The target was the transcription regulator AsnC/Lrp ligand binding domain-containing protein from Mesorhizobium.

Target sequence: MDDLDRSVDPTSLGKSLTVVVTVELDREHLDVLSAFKRAMQAAKEVTQCYMVTGDADFVLILAIEDLDAFDVFVKTKLFTDPSVRKFKSMITLDRVKTEPRITE

Starting nanobody, numbered sequentially along the chain: EVQVVESGGGLVQPGGSLRLSCAASGFTFNVDLLGVAWYRQAPGNQHERVAIILSDGRSQYRDSVKGRFTISRDNAKNTGYLQMNSLKSEDTAVYYCATRLLFKDASYDAESYWGQGTQVTVSS

Computed backbone of the complex, before any changes:
């Protein structure tokens, strides 16, 4: 009996930041990619994780309480992997559209 | 502009020691040192990673240098170090430092910045 356990607004749970992150890995070994995928699947801050084409290897969508929590995520979940070479982050300003792939 | 400066290279006899330093500077905002890596390249060879120290403090070493080299860092000075002991002729190379910096401005970006390299020569 918890009407809020699905599709809740992160702000209502004290997670006031949605952060978009691009990650570049040192791609010399296939097991590097698998290990990163598993780590991101296990991280509760990560709500979406896509392996992408282009300059980056992954795009992450994070739901995070504040910048201090983001700093902890970066230092404990991201840069504890020796293969992570670079990341960029973008704090979202407006949630323009967030529909899942199930559309009319 | 971000600058990374290596120092401490030189000519040394086999069995000798050198300490390399790698200092990052040129910031106008808050920066955290996330990690330091040392690479080397000998003529005719590819770049190889010698040692890395990660954001959680763990260190990893190439097998050929384990027990002889020690990586460390001073986060307050944004500086990394490589203590090289029991040097051998096969350690002769240009050594490059990469510092992983977290820029804590509006975007929280991280990137590696490289020095120009310092020559280490081990010869009898």
């Amino acid at each position: 009996m918890d009407d809020l356990d699905r599709s809740v607004d992160p702000t209502s749970l004290g997670k006031s930041l949605t952060v978009v992150v691009t990650v570049e890995l040192d791609r010399e070994h296939l097991d590097v990619l698998s290990a990163f995928k598993r780590a991101m699947q296990a991280a509760k801050e990560v709500t979406q994780c896509y392996m992408v084409t282009g300059d980056a290897d992954f795009v992450l969508i994070l739901a995070i309480e504040d910048l201090d929590a983001f700093d902890v995520f970066v230092k404990t979940k991201l840069f504890t992997d020796p293969s992570v070479r670079k990341f960029k982050s973008m704090i979202t300003l407006d949630r323009v559209k967030t529909e899942p792939r199930i559309t009319e | 502009e971000v600058q990374v400066v290596e120092s401490g290279g030189g000519l040394v006899q086999p069995g000798g020691s050198l300490r390399l330093s790698c200092a990052a500077s040129g910031f106008t905002f808050n920066v955290d040192l996330l990690g330091v890596a040392w690479y080397r390249q000998a003529p005719g060879n590819q770049h190889e990673r010698v040692a890395i120290i990660l954001s959680d403090g763990r260190s990893q070493y190439r097998d050929s240098v384990k027990g002889r080299f020690t990586i460390s860092r001073d986060n307050a000075k944004n500086t990394g170090y490589l203590q090289m002991n029991s040097l051998k002729s096969e350690d002769t190379a240009v050594y490059y430092c990469a510092t992983r910096l977290l820029f804590k401005d509006a975007s929280y970006d991280a990137e590696s910045y490289w020095g120009q390299g310092t020559q280490v020569t081990v010869s009898s």

All structures and effects described here were computed, and none was confirmed by experiment.

## Round 1: positions 34 and 102

The nanobody received L to V at position 34 and L to D at position 102. L34 had rested against target K75 and F79, and L102 against target V74 and F87. Computed binding went down, and the variant could not be placed reliably. A charge facing a hydrophobic patch was a plausible cause, although the changes were not tested separately.

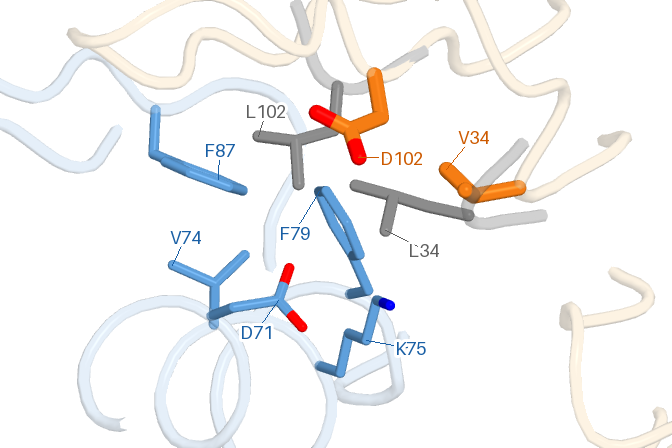
L to V at 34 and L to D at 102 near target V74, K75, F79 and F87, with old side chains gray, new ones orange and target residues blue. Dashes in these pictures mark polar contacts in a single prediction; the text follows the consensus of the predictions, so the two can differ.

## Round 2: position 112

S to E at position 112 replaced a serine that hydrogen-bonded to the backbone of target R85. The change was predicted to improve binding and entered the baseline. E112 lay along R85 and formed a salt bridge with it, while binder E111 gained one with target K88 and binder K104 lost its own with target D71. A long acidic side chain probably suited this basic strand.

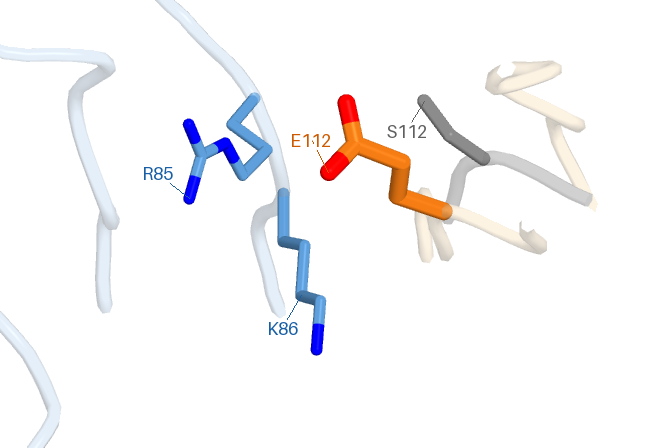
S to E at 112, beside target R85 and K86.

## Round 3: positions 109 and 110

D to T at position 109 came with A to Q at position 110. D109 had contacted target K88 and the S89 backbone, while A110 lay against target F87, bonded backbone to backbone. The pair came out ahead in the prediction and was kept. T109 made little contact, but Q110 retained the F87 interactions and added hydrogen bonds to the backbone of target V84 and R85, the likelier source of the gain.

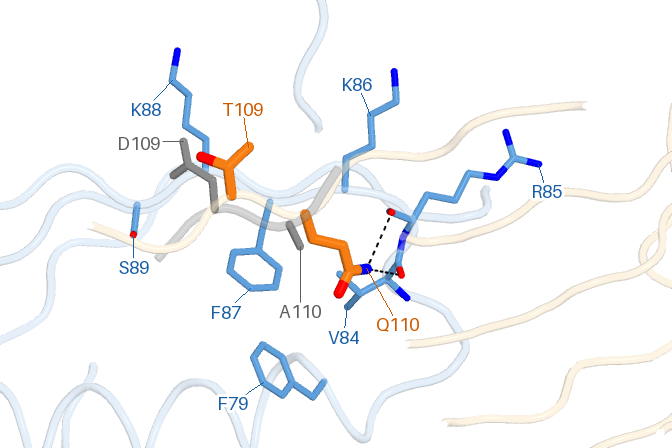
D to T at 109 and A to Q at 110, along target V84 to S89.

## Round 4: positions 60 and 112

Next came Q to Y at position 60 and E to Y at position 112. Q60 had touched target P82, and E112 target R85 and K86. Computed binding fell steeply, and no dependable complex emerged. Losing the R85 salt bridge or crowding the interface with rings could have been responsible.

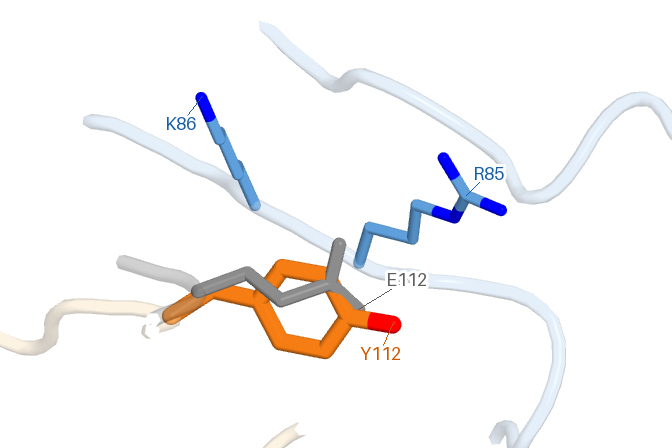
E to Y at 112, laid onto the earlier design's pose near target R85 and K86.

## Round 5: positions 34 and 104

L to T at position 34 was paired with K to R at position 104. L34 had leaned on target F79, whereas K104 had no consistent partner. The combination was predicted to be advantageous and became the baseline. T34 still met F79, and R104 formed a salt bridge with target D71 despite the nearby positive charge of target K75. That bridge may have supplied the benefit, though neither change was isolated.

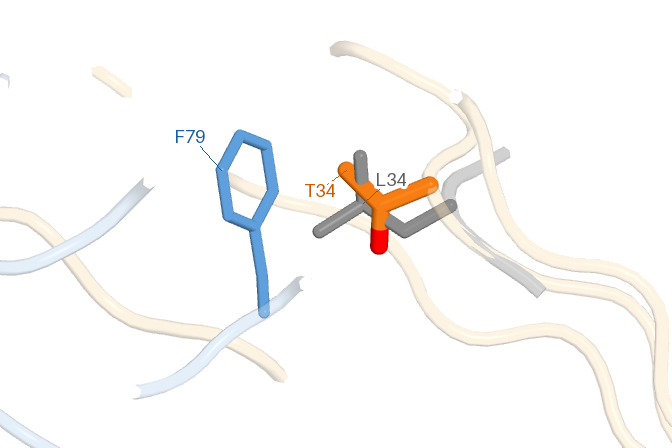
L to T at 34, beside target F79.

## Round 6: positions 108 and 111

This round combined Y to L at position 108 with E to D at position 111. Y108 had covered target F70 and D71 and bonded through its backbone to target S89; E111 only grazed target K86 and K88. The changes were predicted to be tolerated, without gain, so the baseline stood. L108 kept the backbone bonds and met target F70 and V74, while D111 formed a salt bridge with K86. Leucine apparently offered enough hydrophobic surface to replace the ring.

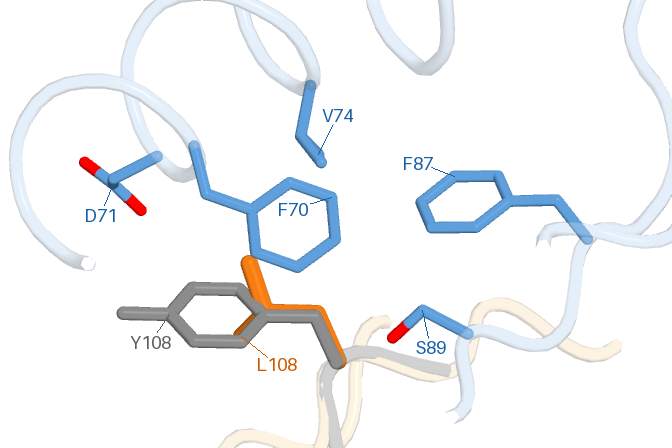
Y to L at 108, near target F70, D71, V74 and S89.

## Round 7: positions 110 and 112

Q to A at position 110 and E to D at position 112 shortened the residues that engaged the target's V84 and R85 backbone and its R85 charge, respectively. The variant came out far behind in the prediction. A110 held only the target F87 contacts, and D112 scarcely reached R85. With the charge conserved, lost reach at either or both positions seemed the likely cause.

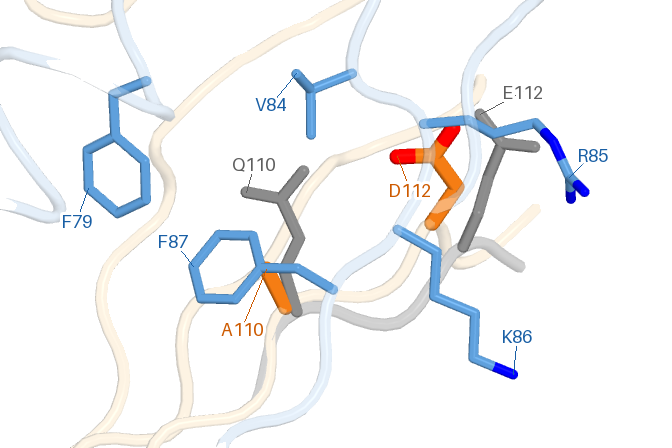
Q to A at 110 and E to D at 112, along target V84 to F87.

## Round 8: positions 107 and 110

S to G at position 107 accompanied Q to M at position 110. Both old side chains had hydrogen-bonded to target backbone, S107 at S89 and Q110 at V84 and R85. The pair was predicted to impair binding. G107 merely brushed S89, and M110 spread over target F79 and V84 to F87 without glutamine's side-chain bonds. Broader packing apparently did not repay the lost polar contacts.

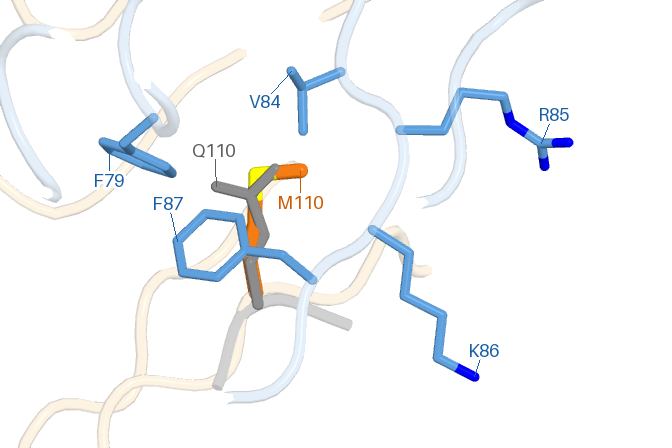
Q to M at 110, near target F79 and V84 to F87.

## Round 9: positions 108 and 112

The changes were Y to E at position 108, where tyrosine lay against target F70 and D71, and E to Q at position 112, where glutamate paired with target R85. Computed binding dropped sharply, leaving no trustworthy arrangement to inspect. An acid near D71 and a neutral partner for R85 could each have spoiled the charge match.

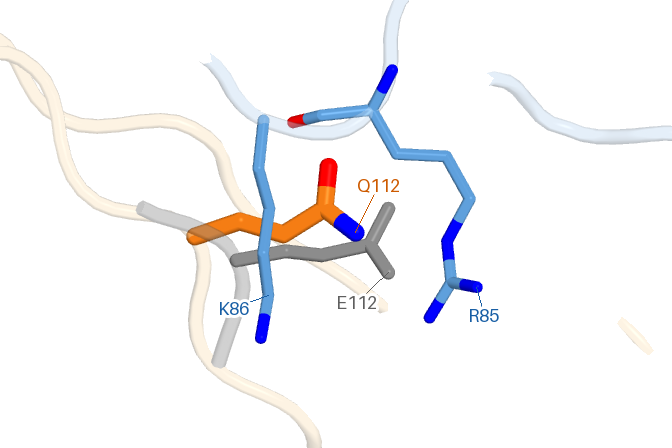
E to Q at 112, laid onto the earlier design's pose near target R85 and K86.

## Round 10: position 33

L to V at position 33 altered a residue with no lasting hold on the target. Computed binding stayed about level, and the change was not adopted. Valine likewise found no partner, which probably explained the indifference, although binder S107 lost its bond to target S89.

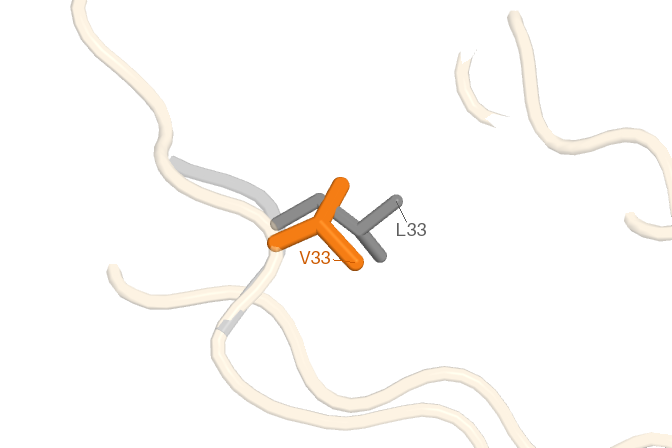
L to V at 33, with no target residue close enough to draw.

## Round 11: position 100

R to F at position 100 replaced an arginine that hydrogen-bonded to the backbone of target P82 and V84 and lay against target R85. This change alone was predicted to be severely damaging. The nanobody's placement became uncertain, plausibly because a phenyl ring cannot donate hydrogen bonds to the loop's carbonyls.

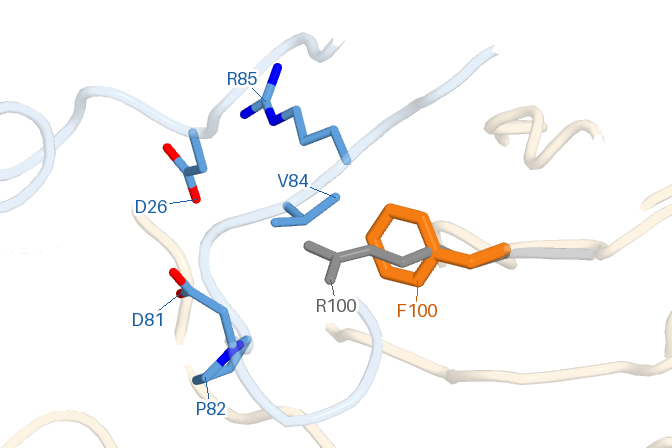
R to F at 100, near target P82, V84 and R85.

## Round 12: positions 58 and 100

R to N at position 58 was joined by R to K at position 100. Both arginines had bonded to target backbone, R58 at T80 and R100 at P82 and V84. Computed binding went down markedly. N58 hardly met T80, while K100 kept the backbone bonds but lost contact with target R85. Lysine may have been a poor substitute for arginine's broad, flat tip, though position 58 could have contributed.

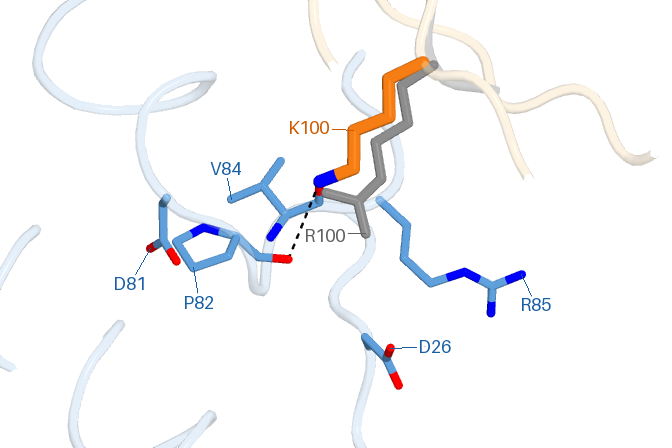
R to K at 100, near target P82, V84 and R85.

## Round 13: position 110

Q to S at position 110 shortened the side chain that reached the backbone of target V84 and R85. The variant came out behind in the prediction. S110 touched target F79 and F87 and kept the main-chain pairing, but the V84 and R85 bonds disappeared. As a lone change, it suggested that polarity without length was insufficient here.

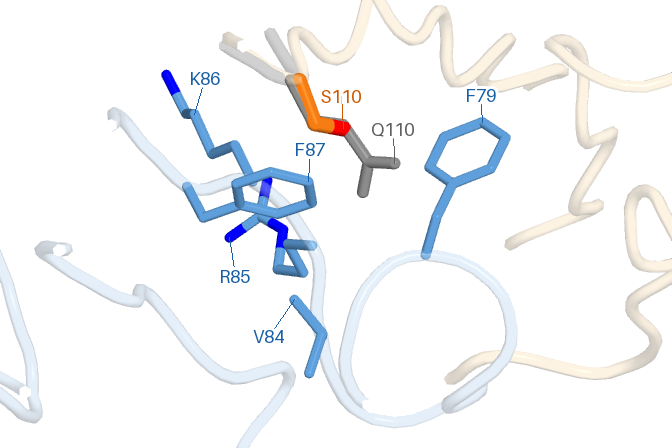
Q to S at 110, near target F79, V84, R85 and F87.

## Round 14: positions 109 and 110

T to S at position 109 came with Q to M at position 110. T109 had rested on target K88, and Q110 had engaged target V84, R85 and F87. Together they were predicted to impair binding greatly. S109 still met K88, M110 again traded hydrogen bonds for packing, and binder Y39 lost its hold on target D26. The missing amide probably mattered, but the contacts did not clearly explain why the loss exceeded that of round 8.

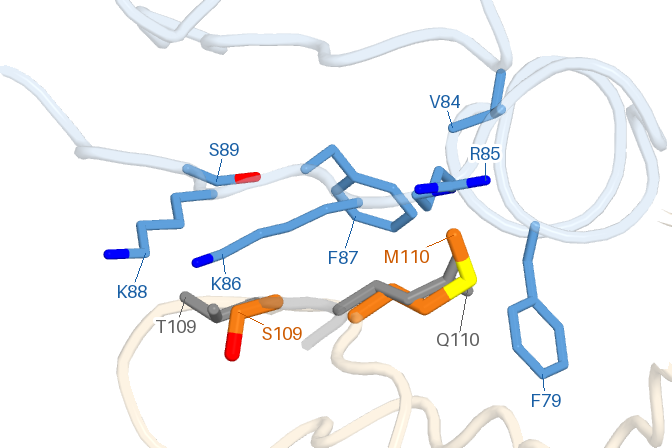
T to S at 109 and Q to M at 110, near target F79 and V84 to S89.

## Round 15: positions 52 and 104

I to P at position 52 and R to Y at position 104 replaced the residues touching target P82 and pairing with target D71, respectively. The prediction put this variant far behind. P52 made no stable contact, and Y104 only skimmed target D71 and K75. The lost packing, the lost salt bridge or proline's backbone constraint could each have contributed.

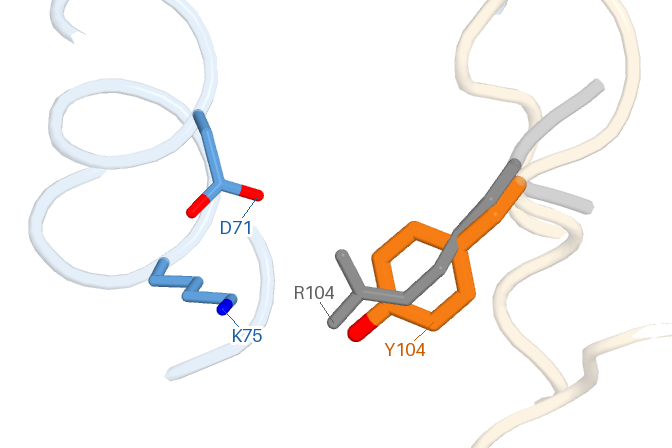
R to Y at 104, beside target D71 and K75.

## Round 16: position 110

Q to F at position 110 put a ring in place of the amide bonded to target V84 and R85. Computed binding went down heavily. F110 contacted target F79 and V84 to F87 without those bonds, while binder T34 and Y39 lost their contacts with target F79 and D26, respectively. The ring probably left backbone groups unsatisfied and unsettled the surrounding fit.

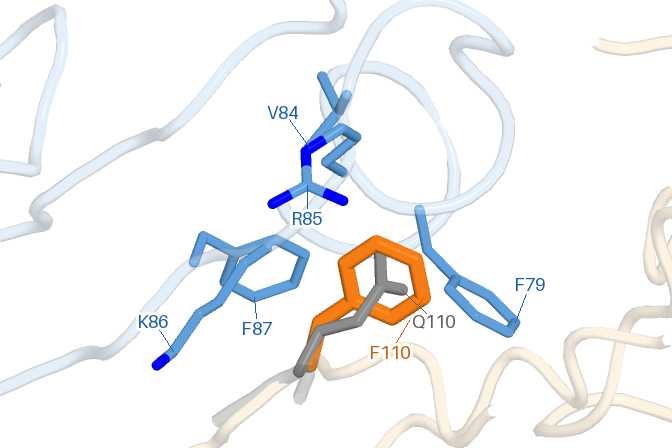
Q to F at 110, near target F79 and V84 to F87.

## Round 17: positions 108 and 110

Y to K at position 108 was combined with Q to V at position 110. Y108 had met target F70, D71 and S89, and Q110 target V84, R85 and F87. The pair was predicted to be highly damaging. K108 preserved tyrosine's contacts, whereas V110 retained only F87. This pointed again to glutamine's lost bonds, without excluding a cost for placing a charge beside F70.

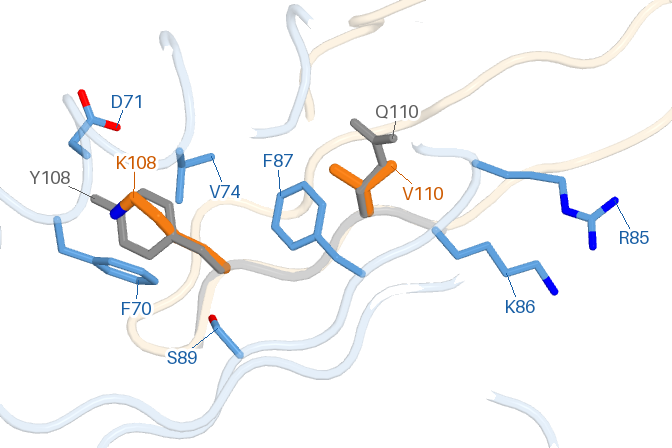
Y to K at 108 and Q to V at 110, near target F70, D71, F87 and S89.

## Round 18: positions 58 and 108

R to S at position 58 accompanied Y to L at position 108. R58 had bonded to the target T80 backbone, and Y108 had lain over target F70 and D71. The variant came out about even in the prediction, leaving the baseline unchanged. S58 lost contact, L108 met target F70 and V74 with its backbone bonds intact, and binder Y39 gained a hydrogen bond to target R85. R58 thus appeared dispensable, making position 100 the likelier cause in round 12.

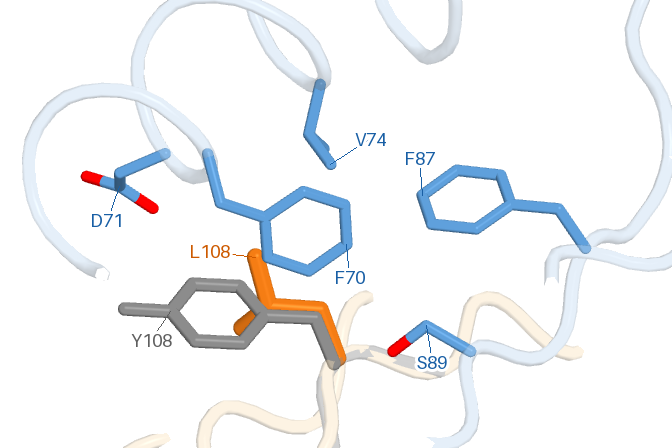
Y to L at 108, near target F70, D71, V74 and S89.

## Round 19: positions 110 and 112

Q to A at position 110 and E to S at position 112 restored the starting residues where the baseline bonded to the target's V84 and R85 backbone and paired with its R85 side chain. Computed binding fell far below the baseline, and no reliable complex was obtained. Removing both polar grips on the strand was the probable reason.

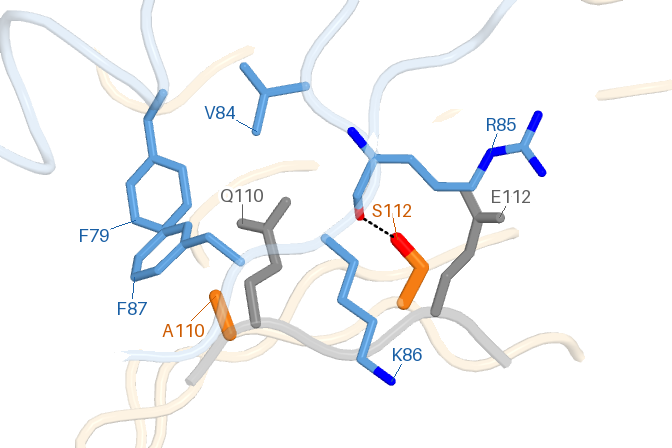
Q to A at 110 and E to S at 112, near target V84 to F87.

## What the predictions favored

The best design was the baseline set in round 5, which came out far ahead of the start in the prediction and had a confidently modelled interface. It carried L to T at position 34, K to R at 104, D to T at 109, A to Q at 110 and S to E at 112.

Final sequence: EVQVVESGGGLVQPGGSLRLSCAASGFTFNVDLTGVAWYRQAPGNQHERVAIILSDGRSQYRDSVKGRFTISRDNAKNTGYLQMNSLKSEDTAVYYCATRLLFRDASYTQEEYWGQGTQVTVSS

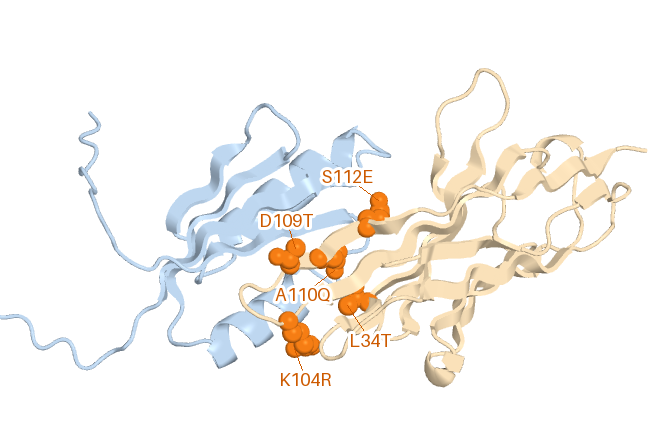
The final complex, with the target pale blue, the binder pale orange and side chains differing from the start as orange spheres.

The predictions favored a CDR3 loop that paired with the target's R85 to S89 strand and satisfied nearby backbone groups. On the binder, that meant arginine at 100 for target P82 and V84, glutamine at 110 for target V84 and R85, and glutamate at 112 to reach the charge of R85. Evidence from paired changes also supported arginine at 104 opposite target D71, and hydrophobic side chains at 52, 102 and 108 against target P82, F87 and F70, respectively. Binder positions 33, 58 and 111 appeared more forgiving.

The predictions disfavored shorter or nonpolar replacements at 110, even those that touched more of the target, and any tested replacement for arginine at 100. Less certainly, they argued against shortening or neutralizing the acid at 112 and against charges at 102 or 108.